# Mutations in a minibinder against *Campylobacter concisus* beta-lactamase

This site on *Campylobacter concisus* beta-lactamase poses a mixed chemical problem: flexible, positively charged lysines and arginines lie among nonpolar and aromatic side chains, and a binder must accommodate both kinds.

Target sequence: MFKNFILTAVAILFISGCGRAEKIARIEQKCANNEAVWCLKLGKTYARRDINKGVMYYQKACDLGDKRGCYRLAVLLNSKSINSKKDNETIVKSLTKSCDLGTPKACFELGEYYEDDPKMQSKANELFAKSCEQRFGLACYKLADFYGEKNDAATQKSYLELACKYRYKVACEEVAEDKK

Starting 70-residue minibinder: MLTKEEIEKLIEILSKPGKPTKEEQDILFAIYNKSENNEDIQDLIFARLALGKPNPSAQEEVEAALEKAA

The two are predicted to dock like this:
């Protein structure tokens, strides 16, 4: 009786392992059939376990037009200790696609990328404006800071009020202090 | 379904300076696993864990993600 219980427990554990592998194989087939949602799920599965597979599956989700796959691809590549030139080009491409597909945080992050080069500040501000128009309050705040540095207090105030309206609390505190 | 306490803890950990501690990571994973039907919440947690940087707009992004799902 006790021996049968041990054999049953081992068989249950082995069956669970086989069942998990079959689930993964089924999902991989769905992704291979160009179903973006399953590519995204595989990217999620592998992102912390096997970064190369995470990148591969997020890349496929992004290529299939999944804006979340594009965003996660960029985040995962940015988390690497060492990035190649090709990795950095992929980050820019994937953020651009995610931004164009309507991810306001992707527009904001791409704006921050271009902001590092003073010659690209106009491009950065275009991306911050696109993000702000999509109600990402921090992007509105970045524009307020830019116009403050340009001594354009009226434009700065307008963007601070938008940032506060879009619930960026730092901007709300600044709006309140200006009224004192 | 996230509780009010879990939402408050999530916002705190997302916005706190420095990398999440091990205990904070465990909390983030627990919330991540409870959020299978809210991909915006999962994206916020993923970015926090992957990049180790605080999110300066955590409260508004969490609130927007919860309103969208409602």
């Amino acid at each position: 009786m006790f021996k049968n219980f041990i054999l049953t427990a081992v068989a249950i554990l082995f069956i669970s392992g086989c069942g998990r592998a079959e689930k993964i194989a089924r999902i991989e087939q769905k992704c291979a059939n160009n179903e973006a949602v399953w590519c995204l799920k595989l990217g999620k599965t592998y992102a912390r376990r096997d970064i190369n597979k995470g990148v591969m599956y997020y890349q496929k989700a992004c290529d299939l037009g999944d804006k979340r796959g594009c965003y996660r691809l960029a985040v995962l590549l940015n988390s690497k200790s060492i990035n190649s030139k090709k990795d950095n080009e992929t980050i820019v491409k994937s953020l651009t696609k995610s931004c164009d597909l309507g991810t306001p945080k992707a527009c904001f992050e791409l704006g921050e990328y271009y902001e590092d080069d003073p010659k690209m500040q106009s491009k950065a501000n275009e991306l911050f404006a696109k993000s702000c128009e999509q109600r990402f309050g921090l992007a509105c705040y970045k524009l307020a800071d830019f116009y403050g540095e340009k001594n354009d207090a009226a434009t700065q105030k307008s963007y601070l009020e938008l940032a506060c309206k879009y619930r960026y609390k730092v901007a709300c505190e600044e709006v309140a202090e200006d009224k004192k | 379904m996230l509780t009010k306490e879990e939402i408050e803890k999530l916002i705190e950990i997302l916005s706190k300076p420095g990398k999440p501690t091990k205990e904070e990571q465990d909390i983030l994973f627990a919330i991540y696993n409870k959020s299978e039907n809210n991909e915006d919440i999962q994206d916020l947690i993923f970015a926090r864990l992957a990049l180790g940087k605080p999110n300066p707009s955590a409260q508004e992004e969490v609130e927007a993600a919860l309103e969208k799902a409602a």

Every structure and outcome here reflects a computed view of the interface rather than an experiment. Target residues are labelled as such, and all others belong to the binder. Each round starts from, and is compared with, the best design so far.

## Round 1: E39D+A64I

The E39D+A64I variant is predicted to bind better. In helix 3, the shorter D39 keeps the salt bridges to target K44 and R68 and adds a backbone hydrogen bond with the latter. In helix 4, I64 rests against target R167, whereas alanine has no steady contact. Their contributions are not separated, and both mutations are carried forward.

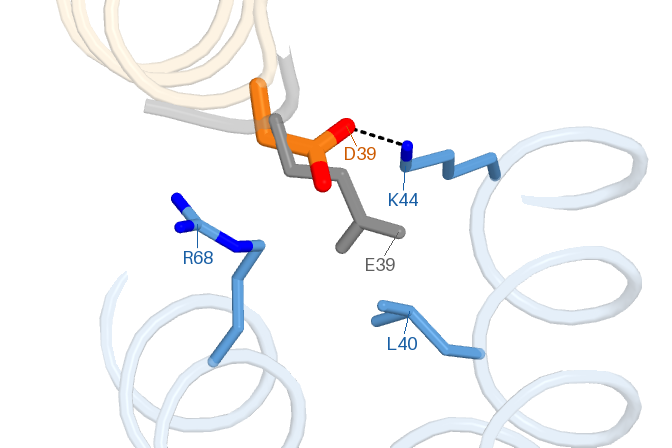
E39D with target L40, K44 and R68, showing the old side chain in gray, the new one in orange and target residues in blue. Here and below, any dashes link polar atoms that lie close in one sampled model; the description keeps to bonds found in a majority of the models.

## Round 2: D43E+E60Y

Following D43E+E60Y, the modelled complex shows greatly impaired binding. In helix 3, E43 gives up the salt bridges to target R68 and R72 and lies against target Y71 and R72. In helix 4, Y60 adds contacts with target F136 and L138 and hydrogen bonds to the backbone of target G137 and Y166. These gains do not rescue the pair, which is discarded.

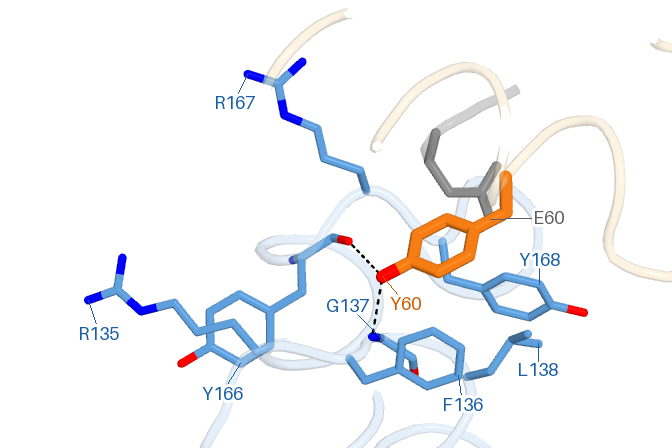
E60Y with target F136, G137, L138, Y166, R167 and Y168.

## Round 3: S57I

S57I is predicted to leave the binder less able to bind. This loop residue stays against target Y168 but trades target L138 for target F136. Farther away, salt bridges from D39 to target K44 and D40 to target R68 disappear, suggesting that the added bulk shifts the binder. S57 stays.

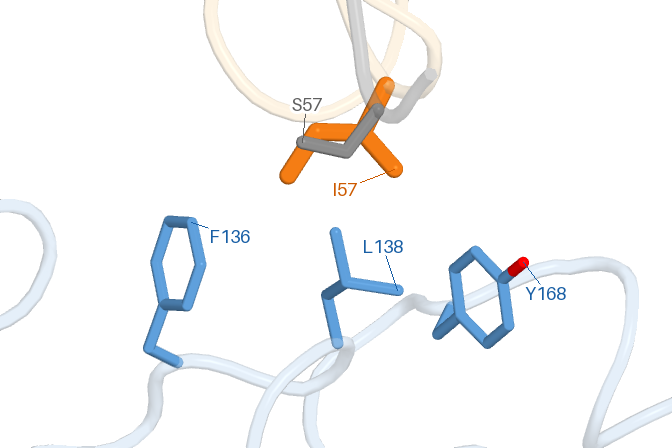
S57I with target F136, L138 and Y168.

## Round 4: N55Y

N55Y is expected to weaken the complex. The loop asparagine only grazes target K105, while tyrosine settles against it and E61 loses its own packing there. The ring may simply displace an existing partner. Although binder A47 gains contact with target V75, N55 stays.

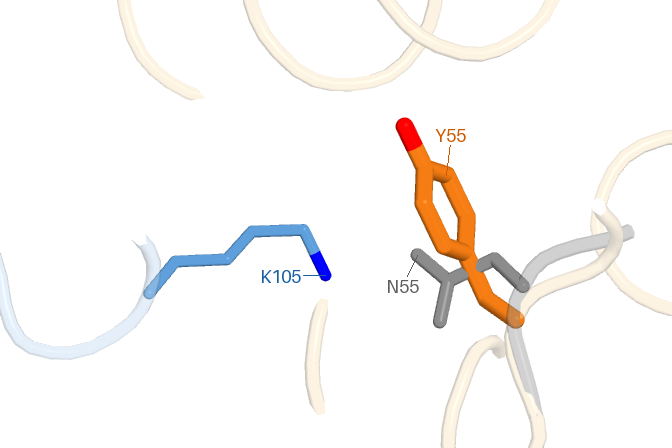
N55Y beside target K105.

## Round 5: D40P+E63V

D40P+E63V is predicted to fall far below the best design so far. It removes acids that pair with target R68 and R167, respectively, and proline may also distort helix 3. The variant cannot be placed reliably on the target, so its contacts are unknown. Neither mutation is kept.

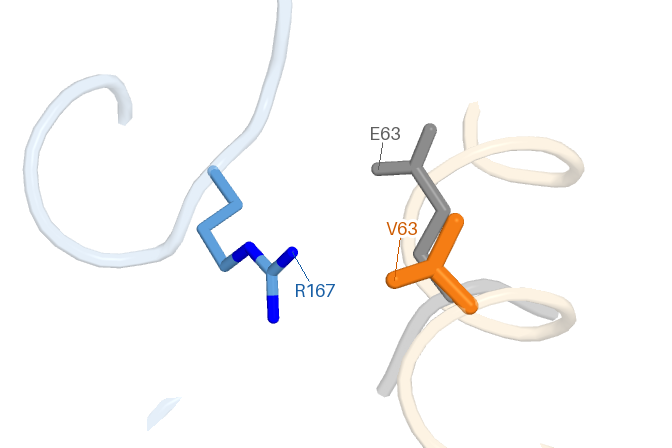
E63V beside target R167.

## Round 6: E63L

For E63L, computed binding is far worse. The helix 4 glutamate forms a salt bridge with target R167, whereas leucine finds no lasting partner. Other contacts also lapse, including the Y32 hydrogen bond to target R72. The charge appears important, consistent with round 5, and E63 stays.

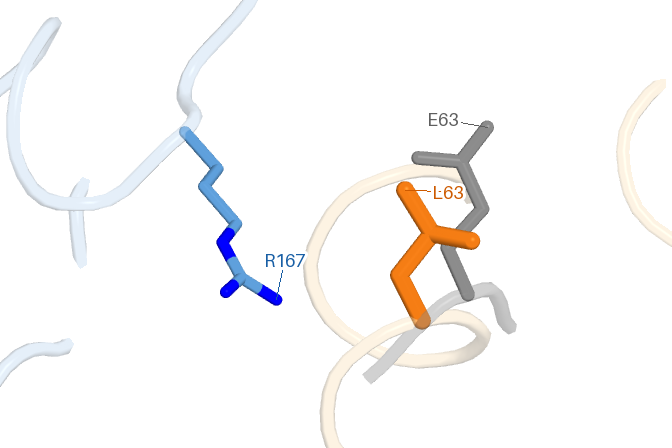
E63L beside target R167.

## Round 7: I64T

Following I64T, predicted binding is impaired. Isoleucine lies against target R167, but the smaller, more polar threonine hardly reaches it. Nonpolar contact with the arginine side chain is probably useful here, and I64 is retained.

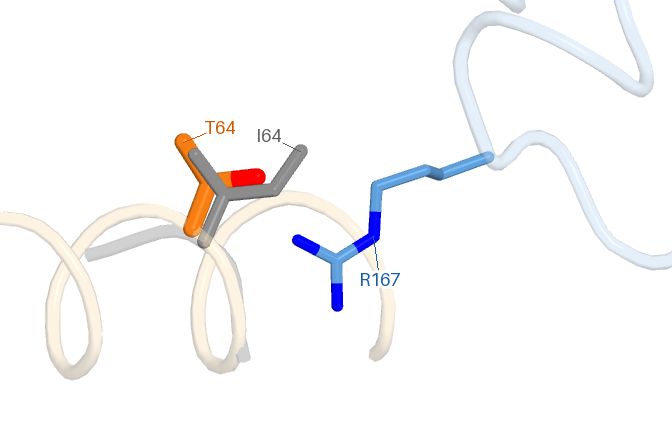
I64T beside target R167.

## Round 8: D43E

D43E alone is expected to leave the binder much less able to bind. The charge is unchanged, yet the salt bridges to target R68 and R72 give way to contact with target Y71. An extra methylene apparently carries the carboxylate out of position. This mutation could by itself account for round 2, leaving the effect of E60Y unresolved. D43 stays.

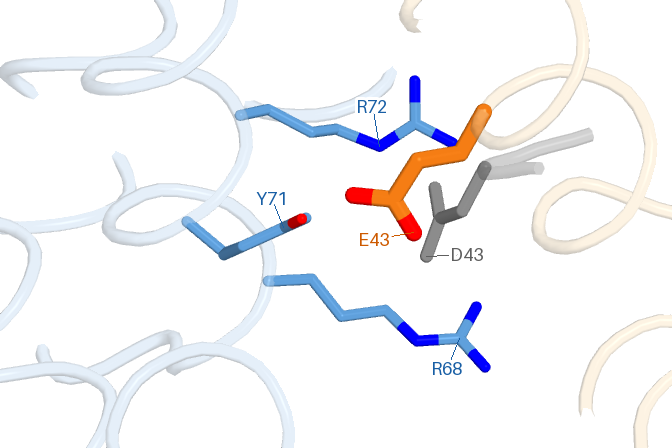
D43E with target R68, Y71 and R72.

## Round 9: I64Y

I64Y is expected to weaken the complex greatly. Despite its size, tyrosine makes only glancing contact with target R167, and D43 loses its packing against target R68, as it does with I64T. Together, these variants suggest that a medium-sized aliphatic side chain fits best. I64 remains.

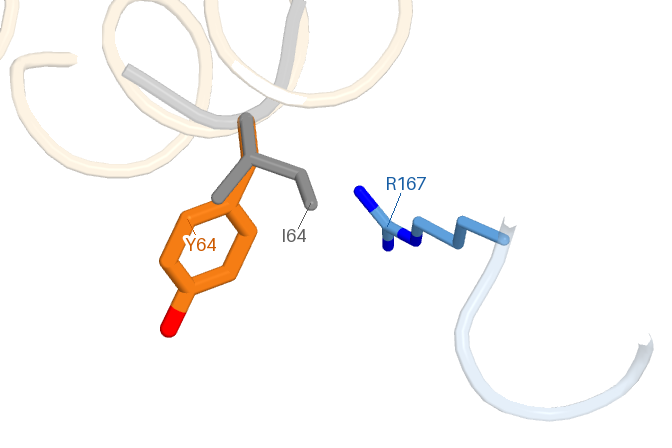
I64Y beside target R167.

## Round 10: F46I

In the prediction, F46I substantially underperforms the best design so far. The phenylalanine in helix 3 nestles among target A47, R72, V75 and L76, while isoleucine merely brushes target V75. L51 also loses contact with that valine. A shorter, branched side chain seems unable to cover this patch as the flat ring does, and F46 stays.

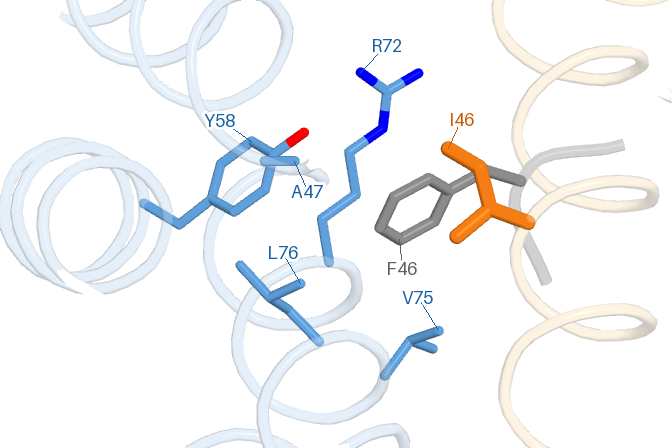
F46I with target A47, Y58, R72, V75 and L76.

## Round 11: F29S+A47L

The F29S+A47L variant is modelled to bind far worse. In helix 2, serine loses most of the contact that F29 makes with target R48. In helix 3, L47 sits more fully against target Y71 and V75, but neighbouring F46 loses target R72. Either the missing ring or crowding by leucine could be responsible, and both mutations are dropped.

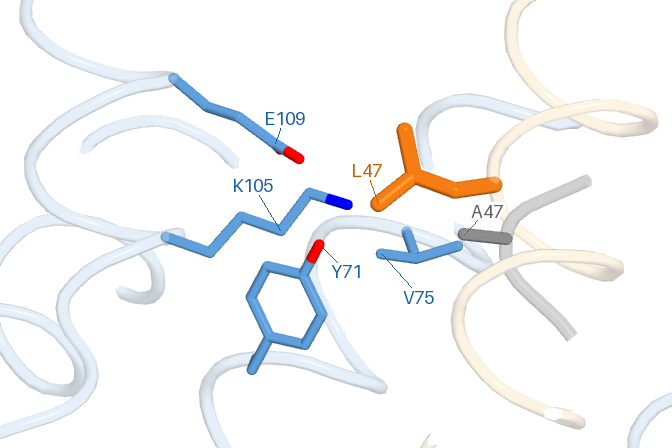
A47L with target Y71, V75, K105 and E109.

## Round 12: F29Y

Following F29Y, computed binding is about unchanged. Either ring lies against target R48, as aromatic faces often do with arginine, and the hydroxyl brings no evident new contact. F29 is retained.

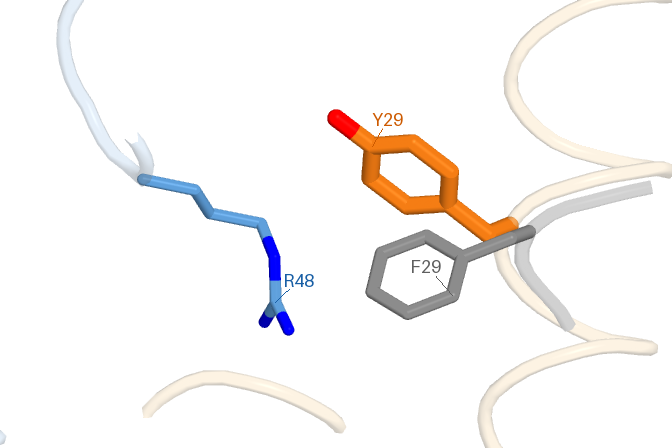
F29Y beside target R48.

## Round 13: N33D

N33D is predicted to leave the binder better able to bind. The helix 2 asparagine has no steady partner, whereas the similarly sized aspartate forms a salt bridge with target R48. Meanwhile, target R72 gains a salt bridge with D39 and loses its contacts with Y32 and F46. The added charge pairing probably outweighs these losses, and N33D is carried forward.

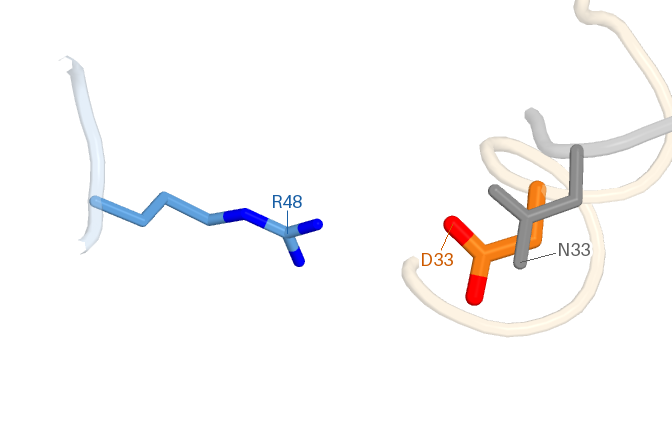
N33D beside target R48.

## Round 14: A47P+Q59E

A47P+Q59E is expected to strengthen the complex. Although proline often strains a helix, P47 turns a marginal contact with target V75 into close packing. In helix 4, E59 lies along target K169 and forms a salt bridge with it, where glutamine scarcely makes contact. E63 also gains a bridge to that lysine. Either mutation may supply the benefit, and both are carried forward.

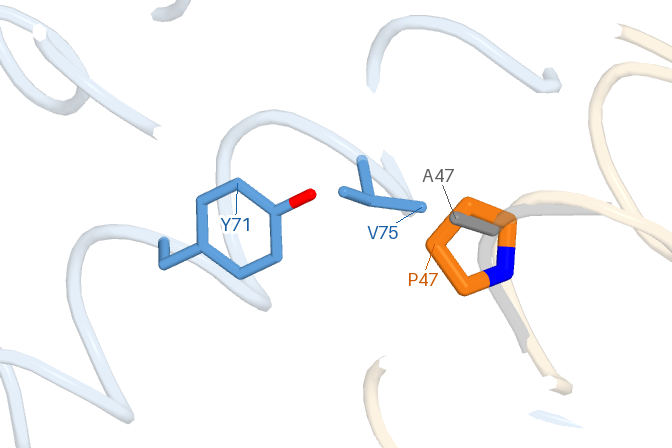
A47P with target Y71 and V75.

## Round 15: E36Y+D39W

E36Y+D39W is predicted to trail the best design so far by a wide margin. Loop residue 36 loses its salt bridge to target K44 and finds no stable replacement. W39 rests against target L40, R68 and R72 but cannot form the aspartate's bridges to target K44 and R72. Aromatic contact seems a poor substitute for these charges, though the mutations are not tested separately. Both are discarded.

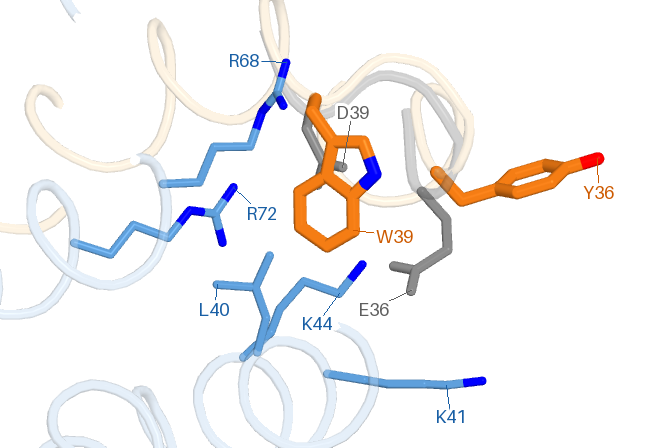
E36Y+D39W with target L40, K41, K44, R68 and R72.

## Round 16: D39P+L51P

For D39P+L51P, predicted binding is far worse. The mutations remove the D39 carboxylate and the leucine that meets target N78 and S79, and the prolines may disturb helix 3. No dependable bound arrangement emerges, so contacts cannot settle the cause. Neither mutation is kept.

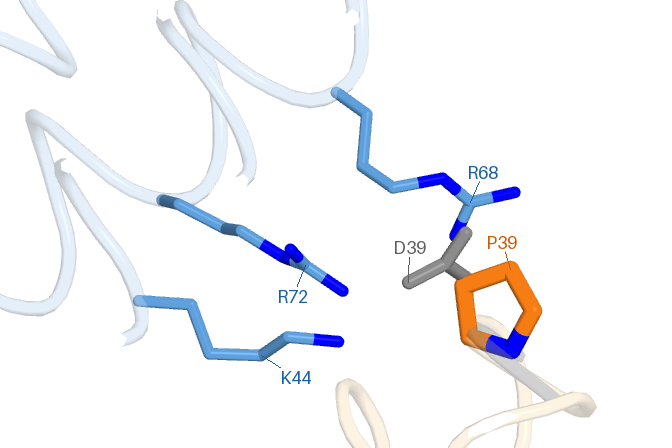
D39P, laid onto the earlier design's pose, with target K44, R68 and R72.

## Final design: N33D+E39D+A47P+Q59E+A64I

The best design overall comes from round 14. It is predicted to bind far better than the starting design, and its interface is modelled with confidence.

Final sequence: MLTKEEIEKLIEILSKPGKPTKEEQDILFAIYDKSENNDDIQDLIFPRLALGKPNPSAEEEVEIALEKAA

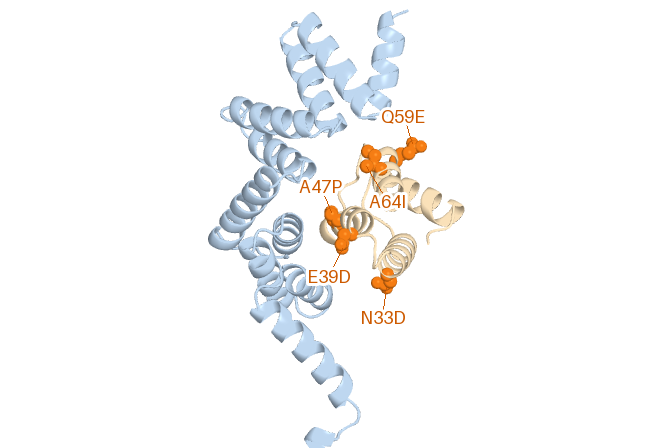
The whole final complex, with the target in pale blue, the binder in pale orange and side chains that differ from the start as orange spheres.

## What the target wants from a binder

The predictions favor acids placed to meet the target's basic side chains. D33 pairs with target R48, while E36, D39, D40 and D43 serve the cluster of target K44, R68 and R72. In helix 4, E59, E63 and E67 face target R167 and K169, and E61 pairs with target K105. Length matters along with charge, most clearly at position 43, where aspartate is strongly preferred to glutamate.

Among these charges, the favored design has nonpolar side chains of particular shapes: phenylalanine at 46 against target V75 and L76, phenylalanine or tyrosine at 29 against target R48, and isoleucine at 64 against target R167. P47 and L51 extend the helix 3 contact.

The predictions argue against replacing interface acids with nonpolar or aromatic residues, and against adding bulk at loop positions 55 and 57. Proline depends on context: it is accommodated at 47, while paired mutations that place it at 40, or at 39 and 51, fare very poorly. Extra packing is generally disfavored when it comes at the expense of a salt bridge.